# Mutating a nanobody against a bacterial DUF3574 protein

A tryptophan on a helix is the landmark of this site on a bacterial DUF3574 domain-containing protein. Around it, loops and strands mix hydrophobic side chains with polar and charged ones. The binder was a nanobody, a single antibody domain with three variable loops, CDR1 to CDR3. All structures and binding outcomes described here came from computational prediction, not from measurement.

Target sequence: MATRPNAIKATLFFPLFDNDGNPFDQETWRWWQREMKRLDVDFSELGLAGGAWRGQKDRCRWIMTVIREEKLTEIREFLREARTRFGQTVMYLDYHPVFLDLVK

Starting nanobody: EVQLVESGGGLVQPGGSLRLSCTTSTSLSSLDYVGWYRQAPGKQRELVASISSYGSTDYADSMKGRFTISRDNARNTVFLEMNNLTTEDTAVYYCNALRFPGVLDYEVYWGQGTQVTVSS

Here is the predicted structure of the unmutated complex.
Amino acid sequence: MATRPNAIKATLFFPLFDNDGNPFDQETWRWWQREMKRLDVDFSELGLAGGAWRGQKDRCRWIMTVIREEKLTEIREFLREARTRFGQTVMYLDYHPVFLDLVK
Amino acid sequence: EVQLVESGGGLVQPGGSLRLSCTTSTSLSSLDYVGWYRQAPGKQRELVASISSYGSTDYADSMKGRFTISRDNARNTVFLEMNNLTTEDTAVYYCNALRFPGVLDYEVYWGQGTQVTVSS
């Protein structure tokens, strides 16, 4: 008998620096903090992630969360606004189903 | 609040060297990144070099080989060694610090800047 996934594990990246290498101002990060808290899910910050795109180094905050599927819509809406606030062409979201077991 | 105080700027001839210092009002080990940025008249501020609390460094491509960033935790100071300077290096140099004190936190600090002028 097949078992099925019961949660979604999602990964988000948020840049530390704009496309010119300048850090974002405090008001941008305050907006980000308010929105992350408004989503009302447990986020884990896994540290800073580096990546290279054609010789550029991206420094990003690496965020993971395990959520119910319906939260994806709220996360996408938040990321659409974040794209504008962080001056990015796109914002990263990947996710996959997982079997969540909270062992007693 | 973290305060950043730059020093070591000044007038230097082409080919010369300078060392800039950024002294922090808090323990340097509590700052996740400290970096040097510069702004020449009529230009946007640009990264020169940054160093993380773990010692990882990043340099703008045009600075590689000429500039070295380093940290001295005992003196709460980050240094920028600048060698083989040209007139294109004339700018105000700013110290910046980033601090992540908790999950989802973010703090940004800037110094007032120090002028570097390279001229004959």

Residues are numbered sequentially along each chain, not by an antibody scheme. At the start, the nanobody's CDR3 lay across the target's Leu16, Phe17, Pro23 and Arg61 and reached the helix bearing Trp29. Framework residues Tyr37 and Trp110 also met the target's Pro23. Each variant was made from the best design so far and compared with it.

## Leu98 to Phe

The first mutation replaced the binder's Leu98, in CDR3, which rested against the target's Phe17 and Pro23. Predicted binding was weaker, and the starting design was retained. The variant could not be placed reliably on the target, so its contacts were unknown. A rigid aromatic ring may have been too large for the space that leucine filled.

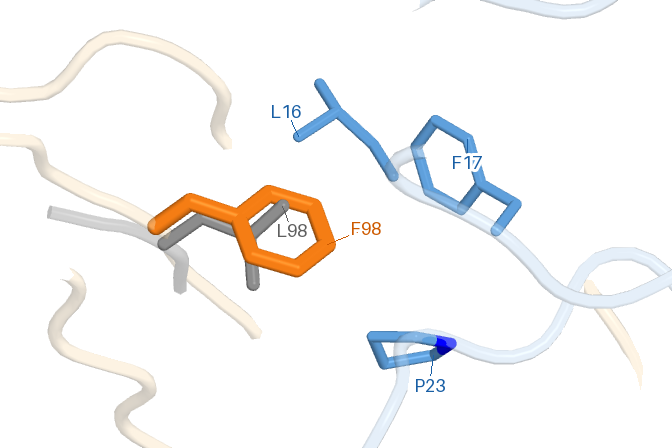
Leu98 to Phe beside Leu16, Phe17 and Pro23, with the old side chain in gray, the new one in orange and target residues in blue. In every panel, a dashed line is a polar contact in that particular model; the description keeps to bonds found in a majority of the models.

## Asp58 to Tyr and Asp105 to Leu

The binder's Asp58, in CDR2, only grazed the target's Lys57 and Arg59. Its Asp105, in CDR3, hydrogen-bonded to the target's Gln33 and, through its own backbone, to Arg61. Replacing both was computed to be unfavorable, and no dependable complex emerged. Leucine may have suited the polar surroundings of position 105 poorly, but the two effects could not be separated.

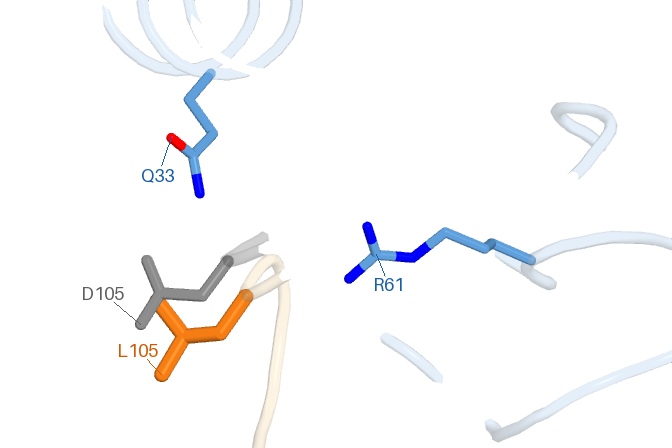
Asp105 to Leu with the target's Gln33 and Arg61.

## Tyr33 to Asp

In CDR1, the binder's Tyr33 leaned on the target's Leu48 and Arg59. With aspartate there, computed binding went down and the nanobody's position became uncertain. Although a carboxylate could in principle pair with the arginine, burying it beside a leucine probably cost more than it returned.

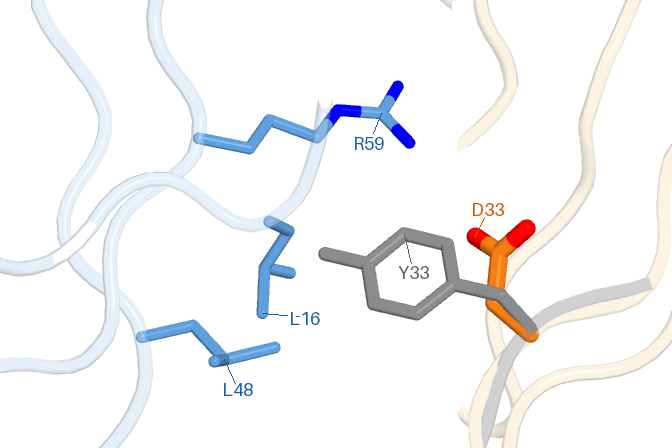
Tyr33 to Asp, laid onto the earlier design's pose, with the target's Leu16, Leu48 and Arg59.

## Asn96 to Tyr

The binder's Asn96, at the base of CDR3, made only slight contact with the target's Pro23. The tyrosine variant was expected to be a weaker binder and gave no trustworthy pose. Several binder side chains already surrounded that proline, and another ring may have crowded them.

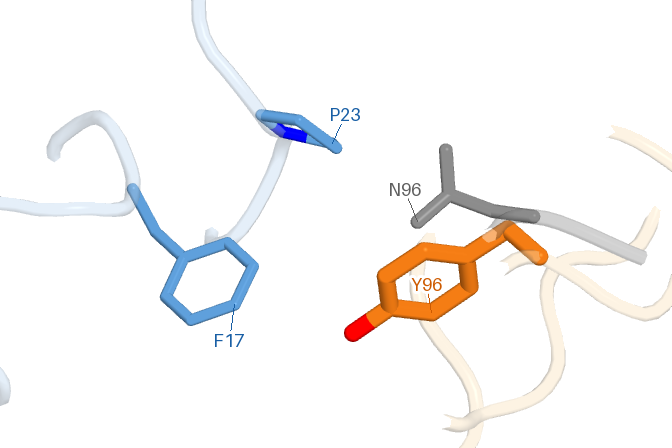
Asn96 to Tyr near the target's Phe17 and Pro23.

## Ser50 to Asp and Val108 to Trp

The binder's Ser50, in CDR2, brushed the target's Arg59, while Val108, in CDR3, formed a backbone hydrogen bond to the target's Gln26. Together the mutations weakened predicted binding. No convincing arrangement was found, and either a buried charge at position 50 or the bulk of tryptophan could have been responsible.

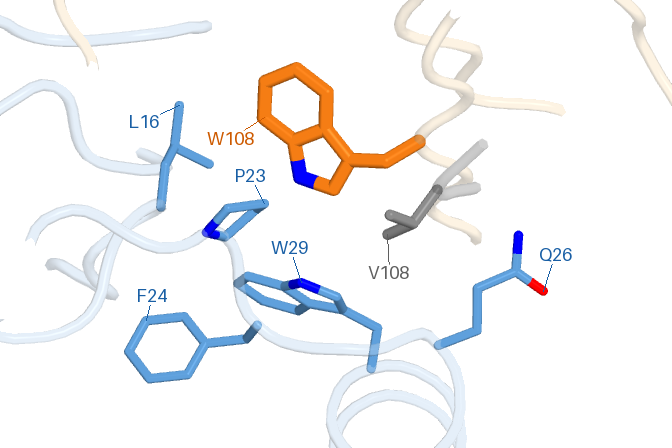
Val108 to Trp with the target's Leu16, Pro23, Phe24, Gln26 and Trp29.

## Asp105 to Arg

This variant reversed the charge of the binder's Asp105, the partner of the target's Gln33 and Arg61. The change was computed to be unfavorable, leaving the starting design in place. The pose was too uncertain to interpret, but a long, positive side chain would plausibly have been repelled by Arg61.

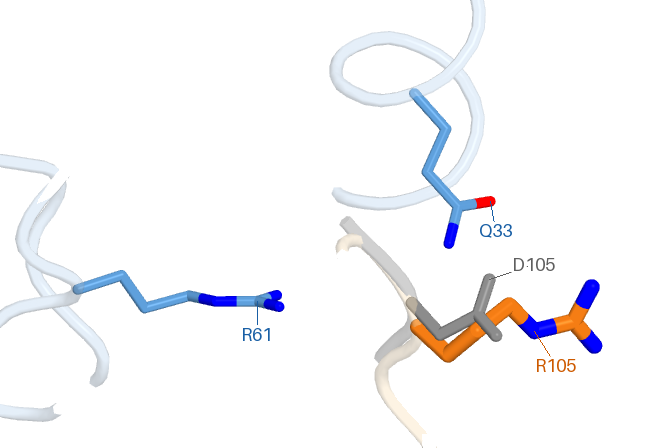
Asp105 to Arg beside the target's Gln33 and Arg61.

## Asp32 to Ser and Tyr33 to Val

Two CDR1 residues changed together: the binder's Asp32, which had no consistent target contact, and Tyr33, which lay against the target's Leu48 and Arg59. Predicted binding was stronger, and the variant became the best design so far.

Ser32 just reached the target's Leu48, and Val33 met Phe17. Elsewhere, the binder's Tyr54 settled against Leu48 and its Val103 against Phe43. Its Tyr106 gave up a backbone hydrogen bond to Gln26 and gained a bond to the backbone of Phe24. A smaller, uncharged CDR1 may have let the nanobody reseat itself, though neither mutation could be credited alone.

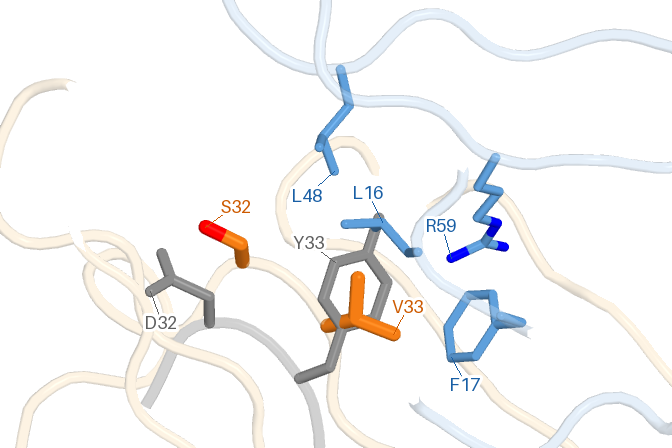
Asp32 to Ser and Tyr33 to Val with the target's Leu16, Phe17, Leu48 and Arg59.

## Phe100 to Asp and Leu104 to Ile

In CDR3, the binder's Phe100 touched the target's Leu16 and Arg61. Its Leu104 nestled against the target's Trp32 and Met36 and made a backbone hydrogen bond to Gln33. Computed binding fell sharply with the two mutations, and the complex could not be modelled with confidence. Aspartate put a charge into a hydrophobic contact, while isoleucine moved a branch closer to the backbone; either might have disturbed the loop.

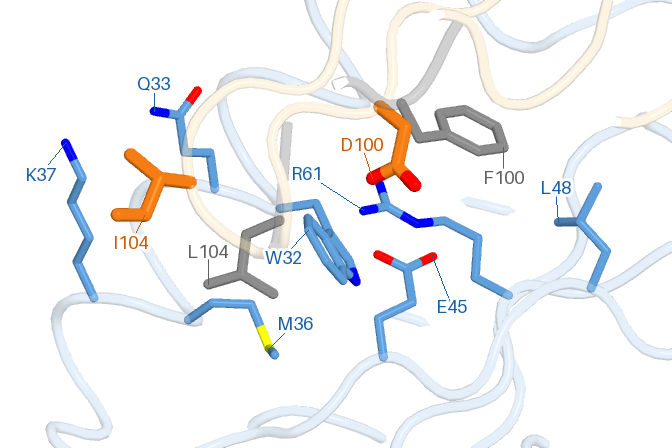
Phe100 to Asp and Leu104 to Ile with target residues including Trp32, Gln33, Met36 and Arg61.

## Val108 to Leu

By this stage the binder's Val108 had no lasting contact with the target. The leucine variant was expected to be a much stronger binder and was carried forward.

Leu108 reached the target's Pro23. The binder's Tyr106 regained its backbone hydrogen bond to Gln26 and also lay against that residue, while Leu104 formed a backbone hydrogen bond to Glu45. One extra carbon apparently closed a gap over the proline ring, which may have steadied the rest of CDR3.

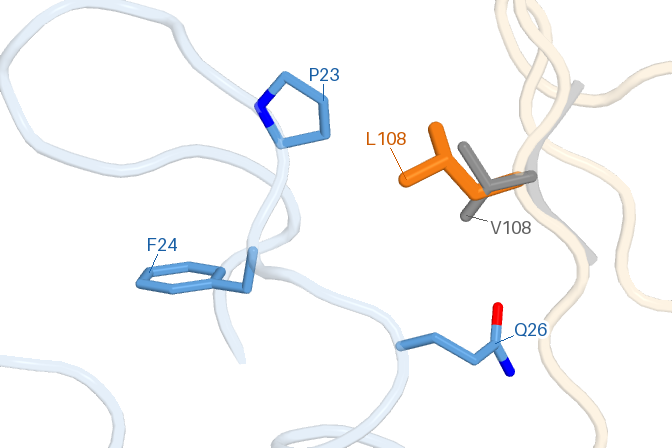
Val108 to Leu with the target's Pro23, Phe24 and Gln26.

## Ser32 to Trp

The binder's Ser32 sat at the edge of contact with the target's Leu48. Tryptophan there was computed to be highly unfavorable and was discarded. Its ring did lie against the target's Gly47 and Leu48, so the added contacts did not explain the loss. The bulk may have hindered the seating of neighboring loops.

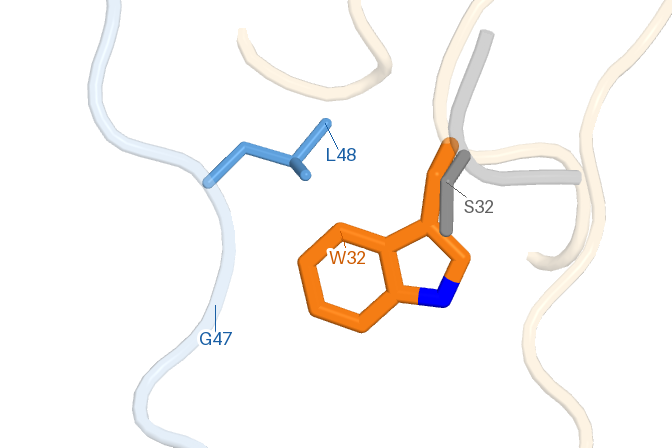
Ser32 to Trp beside the target's Gly47 and Leu48.

## Tyr54 to Asp and Leu98 to Ser

The binder's Tyr54, in CDR2, covered the target's Leu48, and its Leu98 now met Leu16 and Phe17. With both replaced, predicted binding was far weaker and no reliable pose remained. Serine probably left the hydrophobic patch by Phe17 unfilled. The new charge at position 54, near the target's Asp58, may also have contributed.

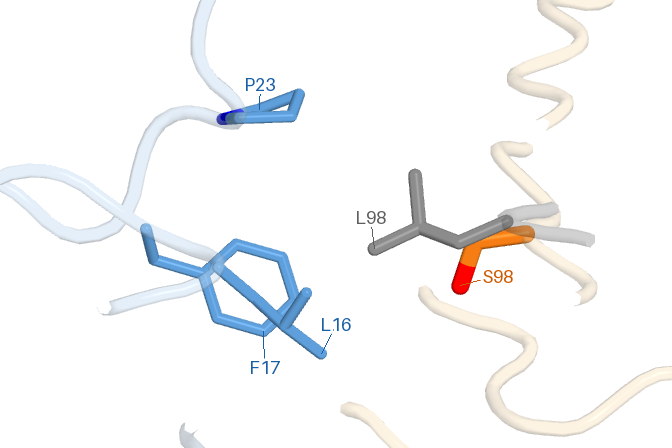
Leu98 to Ser with the target's Leu16, Phe17 and Pro23.

## Tyr106 to Phe

This mutation removed only a hydroxyl group. The binder's Tyr106 lay against the target's Gln26 and Trp29, hydrogen-bonded to the backbone of Phe24, and bonded through its own backbone to Gln26. Computed binding went down steeply, and tyrosine was retained.

Phe106 kept only the contact with Trp29. The hydroxyl seemed to help position the ring and the adjoining backbone, which aromatic packing alone could not do.

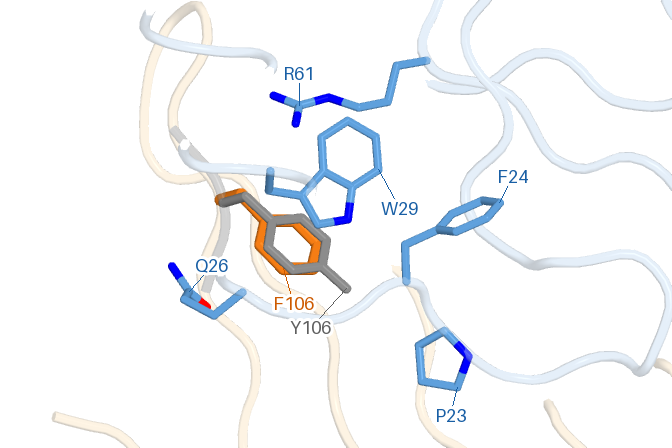
Tyr106 to Phe with the target's Pro23, Phe24, Gln26, Trp29 and Arg61.

## Asp58 to Leu

The binder's Asp58 was only loosely in touch with the target's Gln56 and Arg59. Leucine was computed to be favorable, giving a new best design so far.

Leu58 itself made equally marginal contact, and the gains appeared around it. The binder's Val33 met the target's Arg59, its Ser50 made a backbone hydrogen bond to the same arginine, and its Tyr54 reached the target's Asp58. Removing a carboxylate that needed water around it may have allowed CDR2 to approach more closely.

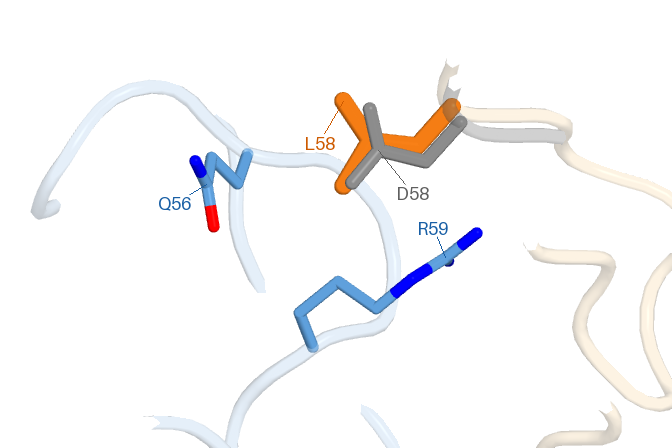
The binder's Asp58 to Leu with the target's Gln56 and Arg59.

## Tyr54 to Leu and Ser56 to Arg

The binder's Tyr54 touched the target's Leu48 and Asp58 and hydrogen-bonded to the Leu48 backbone. Its Ser56, also in CDR2, lay against the target's Lys57 and hydrogen-bonded to that residue's backbone, to Asp58 and to Arg59. The double mutant was expected to be a much weaker binder and was set aside.

Leu54 made no steady contact, and Arg56 kept only a backbone bond to Arg59. The binder's Val33 and Ser50 lost their hold on Arg59, and its Ser52 lost a bond to Asp58. New contacts from the binder's Leu58 to Lys57 and Phe100 to Leu48 did not compensate. Arginine was plausibly too long and too positive for a place between basic residues, although it was not tested alone.

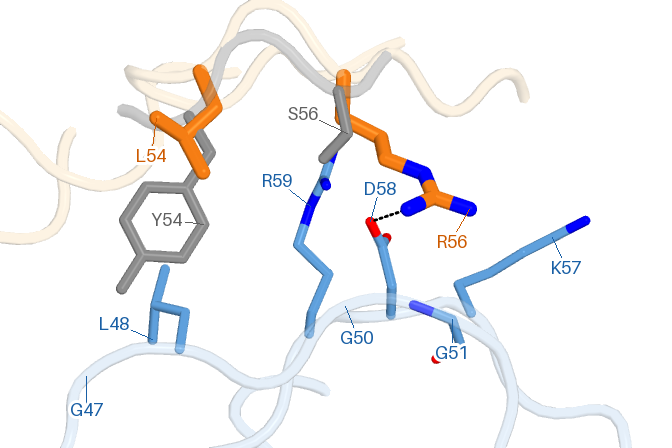
Tyr54 to Leu and Ser56 to Arg with target residues including Leu48, Lys57, Asp58 and Arg59.

## Leu98 to Ile and Phe100 to Leu

The binder's Leu98 contacted the target's Leu16 and Phe17, and its Phe100 contacted Leu16 and Arg61. Computed binding went up, and both mutations were carried forward.

The new side chains kept the same partners, while the binder's Asp105 lost its hydrogen bond to Gln33, which was evidently dispensable. The contacts offered no clear reason for the gain. The aliphatic pair may simply have fitted around Leu16 more comfortably.

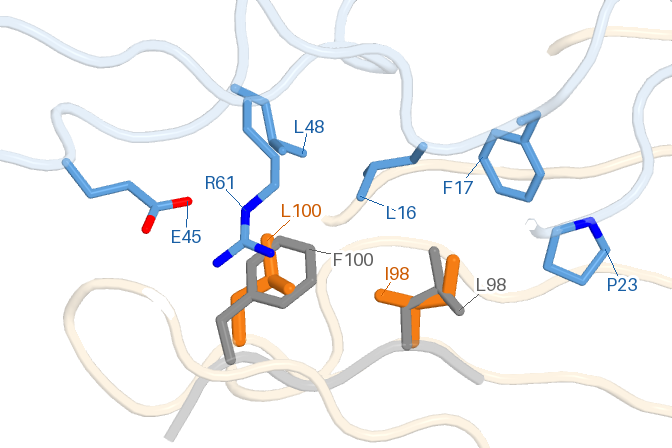
Leu98 to Ile and Phe100 to Leu with target residues including Leu16, Phe17 and Arg61.

## Tyr54 to Ala

Alanine removed the ring with which the binder's Tyr54 met the target's Leu48 and Asp58, along with its bond to the Leu48 backbone. Predicted binding was essentially unchanged, and the best design so far kept tyrosine.

Ala54 only skimmed the target's Asp58. The binder's Ser52 moved against that aspartate, while Ser56 lost its bond to it. The ring thus appeared to contribute little, suggesting that the earlier losses involving position 54 owed more to the accompanying mutations or to the particular replacements.

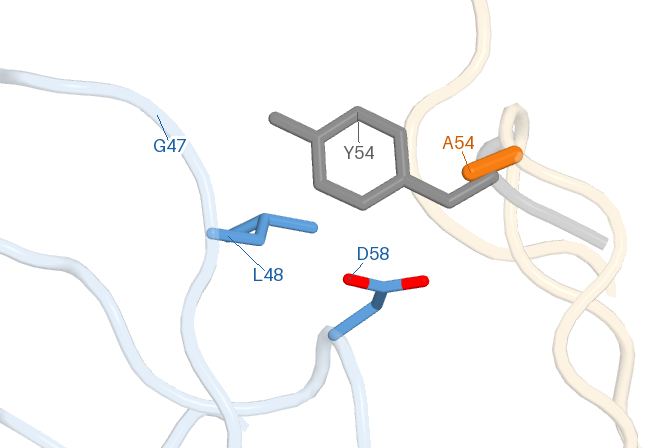
Tyr54 to Ala with the target's Gly47, Leu48 and Asp58.

## Ser52 to Asn

The binder's Ser52, in CDR2, hydrogen-bonded to the target's Asp58. Asparagine was computed to be about neutral and was not adopted.

Asn52 bonded to the backbone of that aspartate and touched Leu48, and the binder's Tyr106 gained contact with Leu16. Meanwhile its Tyr54 drew away from Asp58 and its Ser56 no longer rested against Lys57. The gains and losses seemed to cancel.

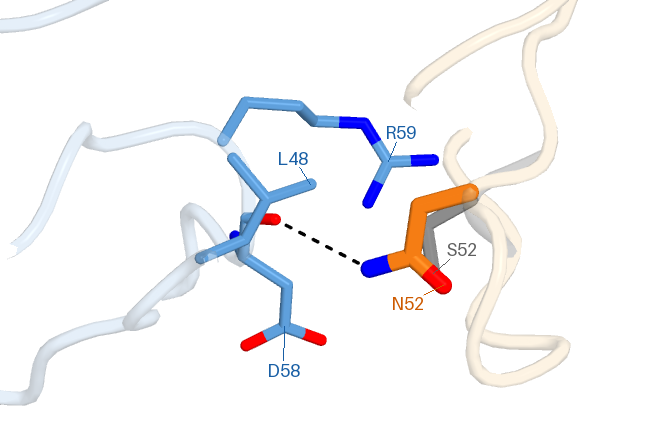
Ser52 to Asn with the target's Leu48, Asp58 and Arg59.

## Val103 to Tyr

The binder's Val103, in CDR3, made glancing contact with the target's Phe43 and Glu45. The tyrosine variant was expected to bind about equally well, so valine stayed.

Tyr103 lay against Phe43 and hydrogen-bonded to its backbone, and the binder's Leu104 met Glu45, but Leu100 lost contact with Leu16. The loop may have traded a central contact for peripheral ones.

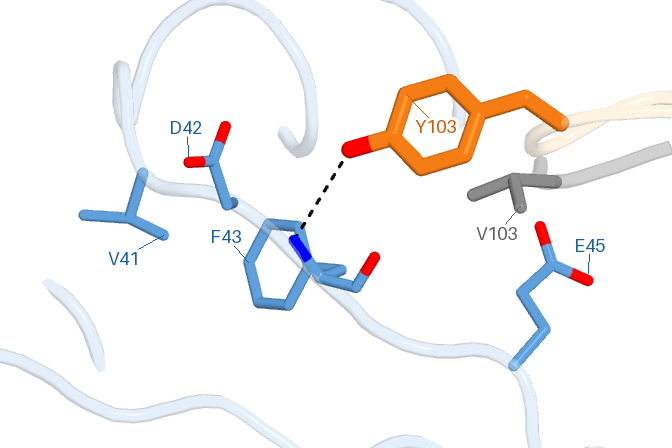
Val103 to Tyr with the target's Val41, Asp42, Phe43 and Glu45.

## The resulting design and what the target favors

The best design overall combined Asp32 to Ser, Tyr33 to Val, Asp58 to Leu, Leu98 to Ile, Phe100 to Leu and Val108 to Leu. Its interface was modelled with confidence, and its predicted binding was far stronger than that of the starting nanobody.

Final nanobody: EVQLVESGGGLVQPGGSLRLSCTTSTSLSSLSVVGWYRQAPGKQRELVASISSYGSTLYADSMKGRFTISRDNARNTVFLEMNNLTTEDTAVYYCNAIRLPGVLDYELYWGQGTQVTVSS

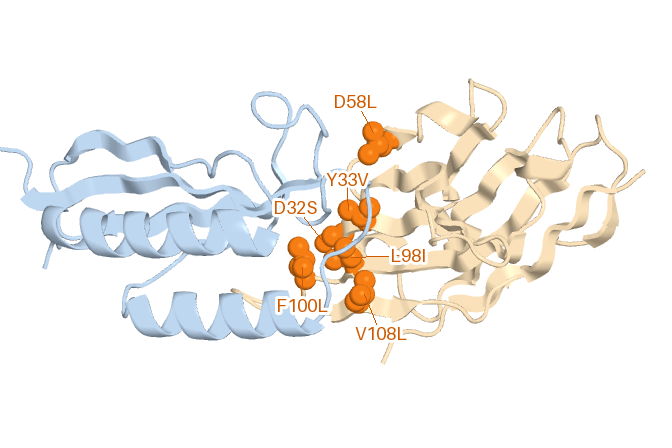
The whole final complex, with the target in pale blue, the binder in pale orange and side chains that differ from the start as orange spheres.

The predictions favored medium-sized aliphatic side chains over the target's hydrophobic loops. The binder's Val33, Ile98 and Leu100 covered Leu16 and Phe17, and its Leu108 joined Tyr37 and Trp110 around Pro23. On the helix, the binder's Leu104 met Trp32 and Met36, and its Tyr106 met Gln26 and Trp29. Tyrosine was strongly preferred to phenylalanine there, although its bond to Phe24 was not evident in the final model.

Along the target's Lys57, Asp58 and Arg59, the favored design placed small hydrogen-bonding residues, the binder's Ser50, Ser52 and Ser56, flanked by an uncharged Leu58. Aspartate remained the preferred residue at binder position 105, near Arg61. Positions 52, 54 and 103 tolerated some change without predicted gain.

The predictions argued against large aromatics at binder positions 32, 96 and 98, aspartate at 33 and arginine at 105. Less certainly, because they were tested only in pairs, they disfavored serine at 98, aspartate at 100 and arginine at 56. Overall, this target favored close-fitting aliphatic side chains and small polar ones over added bulk or charge.